Biochemist: How does a helical binder grip a surface that mixes exposed hydrocarbon, charged side chains and loop backbone? The target is an iron-sulfur cluster biosynthesis family protein from Paenibacillus, and the minibinder has 65 residues.

Target: MTLTSSASEQLAKRLGGHPGTLRLVYDSEGCGCAVDGVAALWITGAPENGDVSVADGPPAGIWIDPRQLIFFEDNVKLDYREHARSFRLYSDNQIYSGSLSVIDRRPAPIV

Starting binder: HIDDEELRIRLIRIARIIERIIRKIIYLLRNPGGAGNKDELAWYIRMLYKFLSKYNILIYKLRQQ

Predicted starting complex, target first:
């Protein structure tokens, strides 16, 4: 998995100067229009046990549950399109998301 | 309502996922490992059933339109 410099810069902004890691996830429980599933990025405090690395960053490593590797090709790219204010997850063969969700799942800081 | 082109695109995406699941199942069957291999195989078999069901739903919708 590769990140453009614009994607890396925007992810750094989403981290907000706080420690975190990224997790690529595939939600296969969708119904209706999203029956094939939906990819997303989660910001977490640390990788889950058994996760494998798919990118080193910057700004942080990107990890995946190895069971979910079946949902992605080997060479997936992440870009951030400034004009659209959205992340794009794609390969040479398909677009996984034209507006990839980045969801911060870190616990809120106390105070 | 989903148009026929979008249904075909989604069917292709599901078919590609099914292919990767089957390849993983074949690999696990050809390379029996330790205790964790049975749990891993069971998970991919459940995923196969799930994605075959998704495929059938979309095929039915395409045939009705």
């Amino acid at each position: 998995m590769t990140l453009t410099s614009s994607a890396s810069e925007q992810l750094a902004k989403r981290l907000g100067g706080h420690p975190g890691t990224l997790r690529l996830v595939y939600d296969s429980e969708g119904c209706g229009c999203a029956v094939d599933g939906v990819a997303a990025l989660w910001i977490t405090g640390a990788p889950e046990n058994g996760d494998v690395s798919v990118a080193d960053g910057p700004p942080a490593g990107i990890w995946i549950d190895p069971r979910q590797l079946i949902f992605f090709e080997d060479n997936v790219k992440l870009d951030y399109r400034e004009h659209a204010r959205s992340f794009r997850l794609y390969s040479d063969n398909q677009i996984y998301s034209g507006s990839l969700s980045v969801i911060d799942r870190r616990p809120a800081p106390i105070v | 309502h989903i148009d026929d082109e979008e249904l075909r695109i989604r069917l292709i995406r599901i078919a590609r996922i099914i292919e990767r699941i089957i390849r993983k199942i074949i690999y696990l069957l050809r390379n029996p490992g330790g205790a964790g291999n049975k749990d891993e195989l069971a998970w991919y078999i459940r995923m196969l059933y799930k994605f075959l069901s998704k495929y059938n739903i979309l095929i039915y919708k395409l045939r009705q339109q």

Structural biologist: Two binder helices face a target helix bearing R67, I70 and F71, a loop around V35, and a strand including Q94. Every structure and binding effect here is computed, not measured. Each mutant is compared with the reference, the best binder so far.

Biochemist: Would D39K+W43F mature affinity?

Structural biologist: No, predicted affinity erodes sharply. In the binder's second helix, W43 rests against target R67 and I70, while D39 has no steady partner. The mutant has no reliable pose, and the swaps' effects cannot be separated.

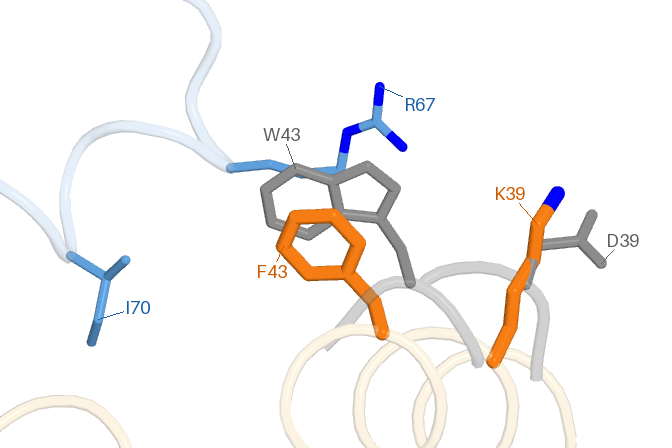
W43F and D39K near target R67 and I70, with old side chains gray, new ones orange and target residues blue. Only one of the repeated predictions is pictured each time, with dashes for its possible hydrogen bonds; the text counts only contacts that most of the models share.

Biochemist: Is I21L+W43Q an upgrade?

Structural biologist: It's a large predicted downgrade, with no convincing placement. I21, in the first helix, shares target I70 with W43. Leucine changes the branching and glutamine removes the ring, so either could spoil that fit.

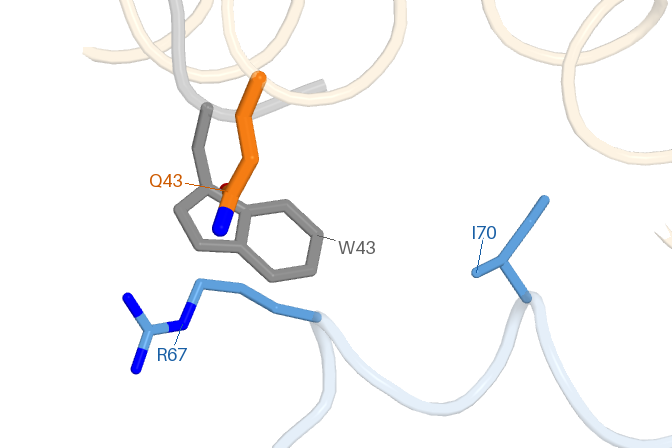
W43Q beside target R67 and I70.

Biochemist: Evaluate R20L+F51L.

Structural biologist: Computed affinity decreases greatly, and docking becomes uncertain. Binder R20 hydrogen-bonds to the backbone of target I70, and F51 lies against target S28 and F71. Leucine supplies neither a side-chain hydrogen bond nor an aromatic face.

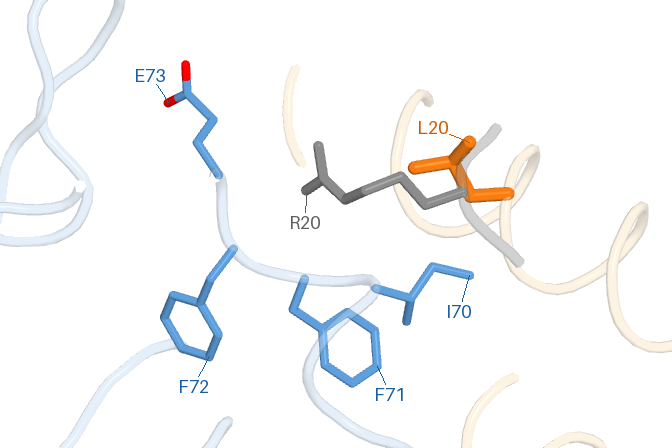
R20L near target I70, F71, F72 and E73.

Biochemist: What does R13I do to affinity?

Structural biologist: Lowers it, in the prediction. This first-helix arginine forms a salt bridge with target D36 and a hydrogen bond to the target's I95 backbone. Isoleucine instead touches target Y96, and the binder shifts, trading other contacts. The nonpolar gain apparently cannot repay the losses.

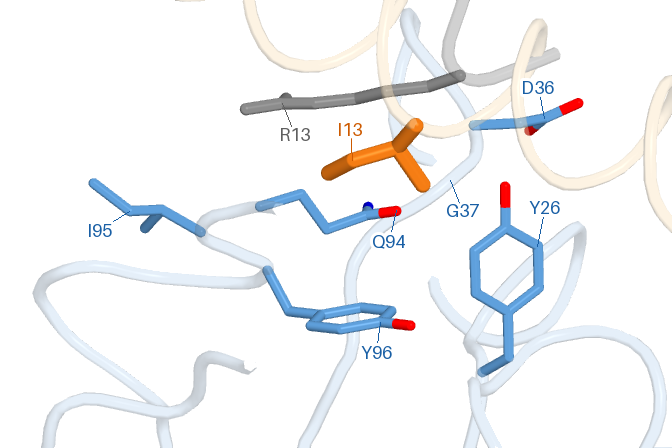
R13I with target D36, Q94, I95 and Y96.

Biochemist: How does R10L change affinity?

Structural biologist: The models say it probably raises it, so this becomes the reference. One turn earlier in that helix, R10 pairs with target D36 and bonds to the C33 backbone. Leucine gives these up to nestle against target V35 and D36. Covering valine may be worth more than an exposed salt bridge, which competes with water.

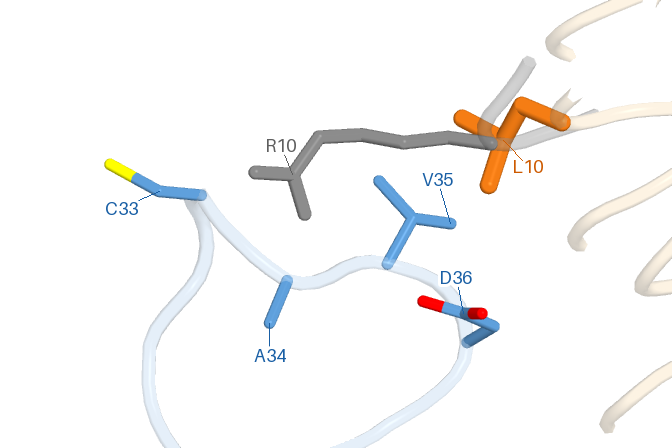
R10L beside target C33, A34, V35 and D36.

Biochemist: Briefly, what is the expected effect of E40L+Y44W?

Structural biologist: Expected to diminish binding severely, leaving no dependable pose. In the reference, binder E40 pairs with target R67, and Y44 leans on R67 and I70. Lost charge or added bulk could be responsible.

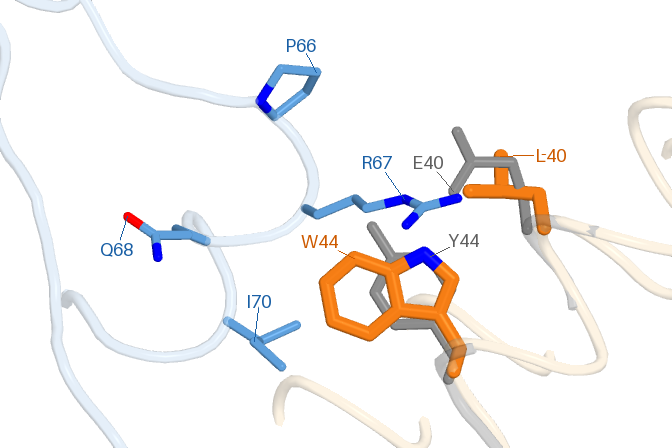
Y44W and E40L, laid onto the earlier pose, near target R67 and I70.

Biochemist: Would I17V+K50E count as affinity maturation?

Structural biologist: Yes, predicted affinity matures, and both swaps carry forward. In the first helix, I17 contacts target F71, whereas the smaller valine only grazes I70 and F71. In the second, K50 binds target S28 and E29, whereas glutamate hydrogen-bonds to the A34 backbone.

The binder shifts: its M47 gains target A34, its F51 gains A34 and V35, and its L10 loses its contacts. The new seating may explain the gain, but neither swap alone can be credited.

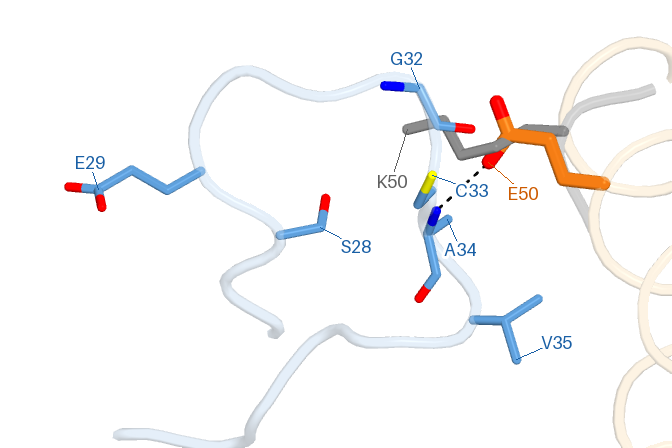
K50E with target S28, E29, A34 and V35.

Biochemist: Does E40D+W43Y improve on that reference?

Structural biologist: Yes, it's a predicted upgrade and our new reference. Binder E40 now only brushes target R67, but the shorter aspartate forms a salt bridge. Tyrosine keeps tryptophan's packing on R67, and the binder's D39 backbone gains a hydrogen bond to it. Together the swaps seem to hold that arginine better.

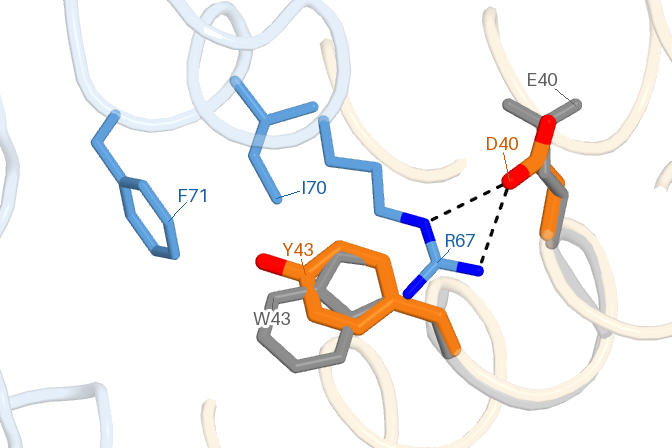
W43Y and E40D near target R67, I70 and F71.

Biochemist: Evaluate D39K by itself.

Structural biologist: No discernible effect on computed affinity, so D39 stays. The backbone bond to target R67 gives way to a glancing contact, suggesting it is dispensable. That casts suspicion on W43F in the first mutant, although the background differs.

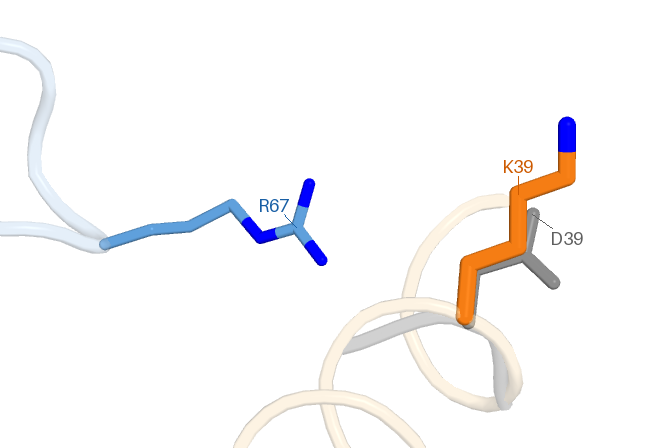
D39K beside target R67.

Biochemist: What does I9Q+M47I do?

Structural biologist: Nothing meaningful; predicted affinity holds steady, as does the reference. Neither residue at binder position 9 has a lasting target contact. M47 spans target A34, I70 and F71, and isoleucine keeps A34 and F71, apparently enough nonpolar coverage.

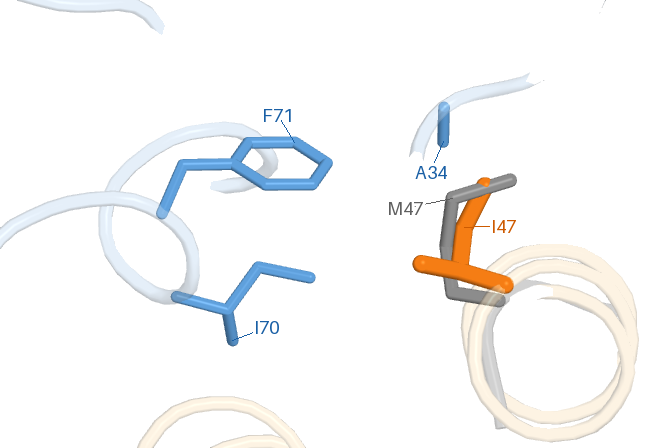
M47I against target A34, I70 and F71.

Biochemist: How does F51Y change affinity?

Structural biologist: Probably lowers it, by the models. Binder F51 sits against target A34, V35 and F71, but tyrosine keeps only F71. Binder M47 and E50 also lose A34, despite gains along the first helix. The added hydroxyl seems ill suited to this nonpolar patch.

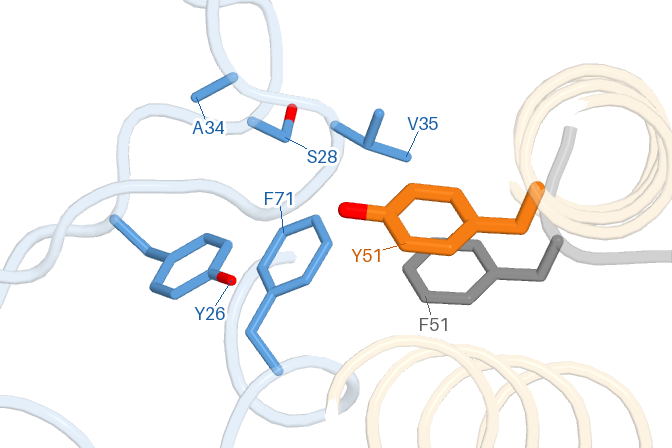
F51Y among target Y26, S28, A34, V35 and F71.

Biochemist: What should I expect from E5A+G36K?

Structural biologist: No real effect is expected, and neither is kept. Binder positions 5, in the first helix, and 36, in the connecting loop, lack stable target contacts before and after. Binder R16 picks up target N93, without evident benefit.

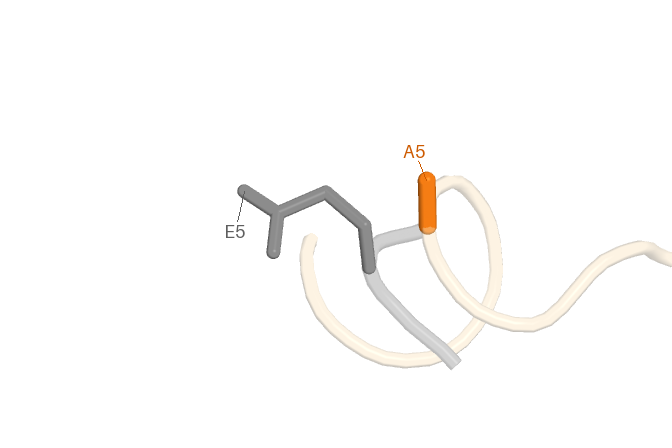
E5A, with no target residue close enough to draw.

Biochemist: Is E50M+F51Y affinity-maturing?

Structural biologist: No, modelled affinity erodes. Methionine gives up the bond to target A34 and just skims E29. Tyrosine again leaves A34 and V35, resting on target S28 and F71. F51Y is unfavorable alone, so methionine's share is unclear.

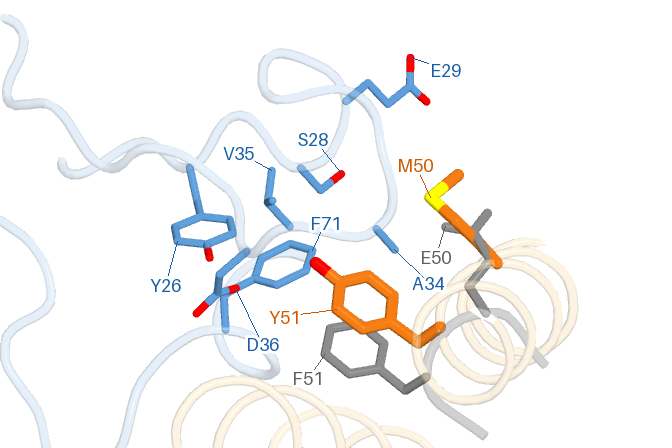
F51Y and E50M near target S28, E29, A34, V35 and F71.

Biochemist: Is R13I+K24S an upgrade?

Structural biologist: It's a steep predicted downgrade, without a trustworthy pose. Binder R13 now lies against target Q94, while K24, further along the helix, scarcely reaches target L69 and I70. The earlier R13I result makes that swap a suspect, but K24S may contribute.

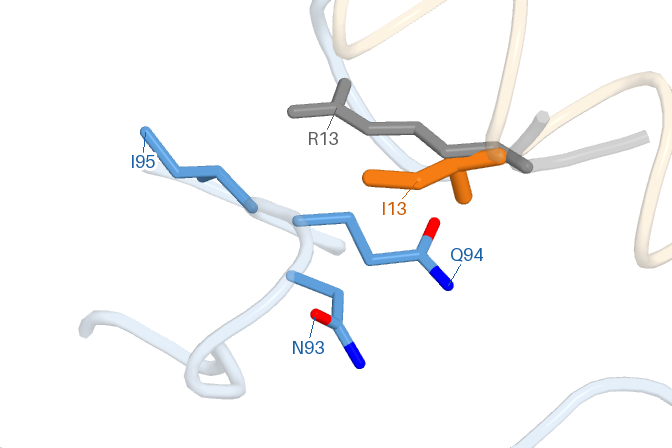
R13I near target N93, Q94 and I95.

Biochemist: Evaluate I21T+M47I.

Structural biologist: Predicted affinity is essentially unchanged, so the reference stands. Threonine, branched like isoleucine, still meets target I70. I47 retains target I70 and F71 but not A34. Binder R20 loses its bond to the target's F72 backbone, perhaps offset by V17 reaching target F71 and E50 reaching C33.

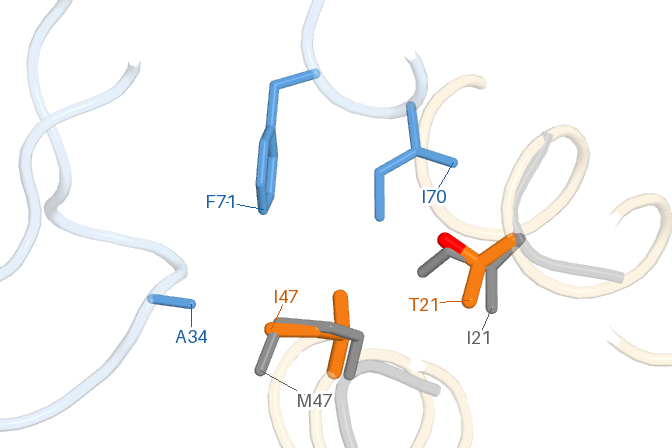
M47I and I21T with target A34, I70 and F71.

Biochemist: What does R20Y do to affinity?

Structural biologist: Lowers it drastically in the prediction, with no credible pose. Binder R20 lies along target I70 and hydrogen-bonds to the backbones of I70 and F72, where the target helix ends. Arginine's flexible reach and multiple donors likely suit those carbonyls as neither tyrosine nor leucine can.

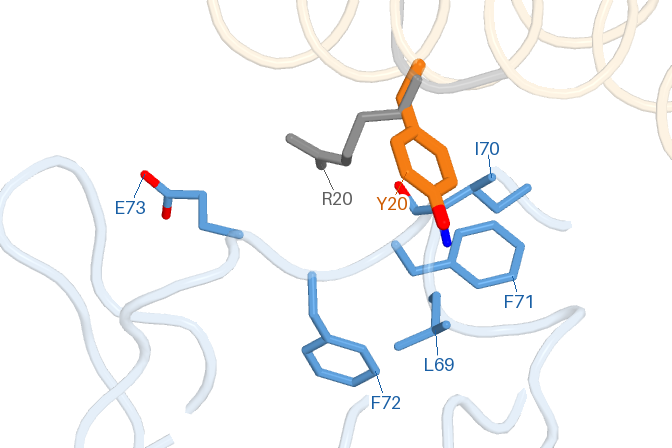
R20Y, laid onto the earlier pose, near target I70, F71 and F72.

Biochemist: How does E5A alone change affinity?

Structural biologist: Probably leaves predicted affinity unchanged, so E5 stays. Neither side chain engages the target steadily.

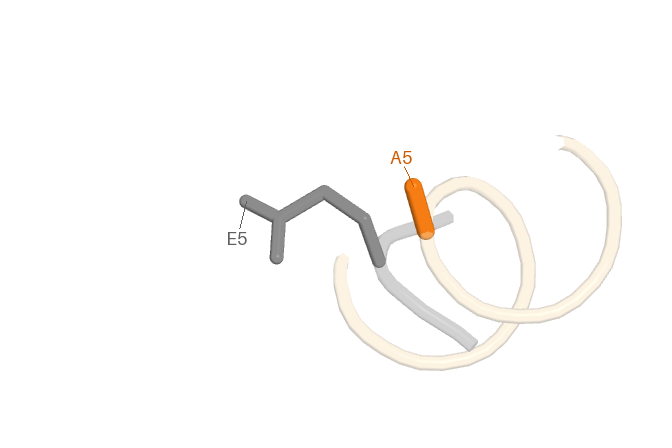
E5A, with no target residue near enough to show.

Biochemist: And the expected effect of Y43M?

Structural biologist: Expected to diminish binding greatly. Binder Y43 presses against target R67, and with methionine no pose is secure. Arginine favors aromatic faces, but phenylalanine also fares badly in its double mutant, so the polar group on tyrosine or tryptophan may matter too.

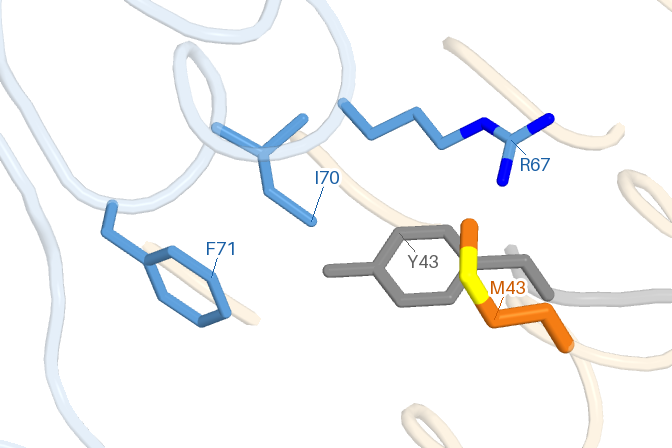
Y43M near target R67, I70 and F71.

Biochemist: Which binder comes out best?

Structural biologist: R10L+I17V+K50E+E40D+W43Y, predicted to bind far better than the start, with a confidently modelled interface.

Final binder: HIDDEELRILLIRIARVIERIIRKIIYLLRNPGGAGNKDDLAYYIRMLYEFLSKYNILIYKLRQQ

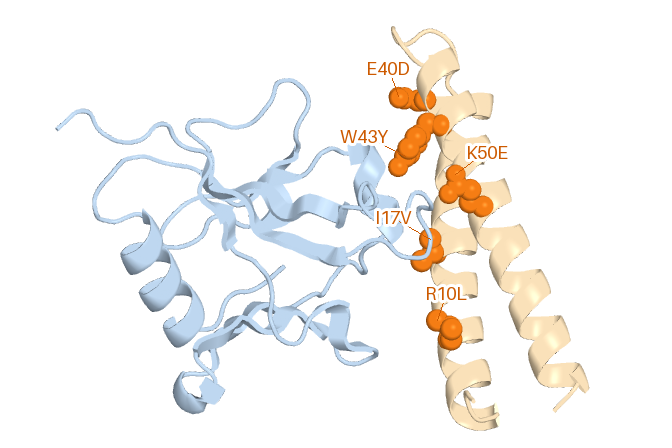
The final complex, with the target pale blue, the binder pale orange and side chains that differ from the start as orange spheres.

Biochemist: So what does this target want?

Structural biologist: The predictions favor surrounding target R67 with an acid and aromatic rings, here binder D40, Y43 and Y44. They favor arginine at binder 20 for the backbone near target I70, and at 13 beside target Q94. Target A34, V35, I70 and F71 take nonpolar cover from binder I14, I21, M47 and F51, with E50 bonding to the loop backbone and K54 lying against V35.

Leucine is favored over arginine at binder 10, though it has no steady final contact. Positions 5, 9, 36 and 39 look tolerant, and threonine at 21 and isoleucine at 47 seem acceptable. The models argue against isoleucine at 13, tyrosine at 20 or 51, and methionine at 43.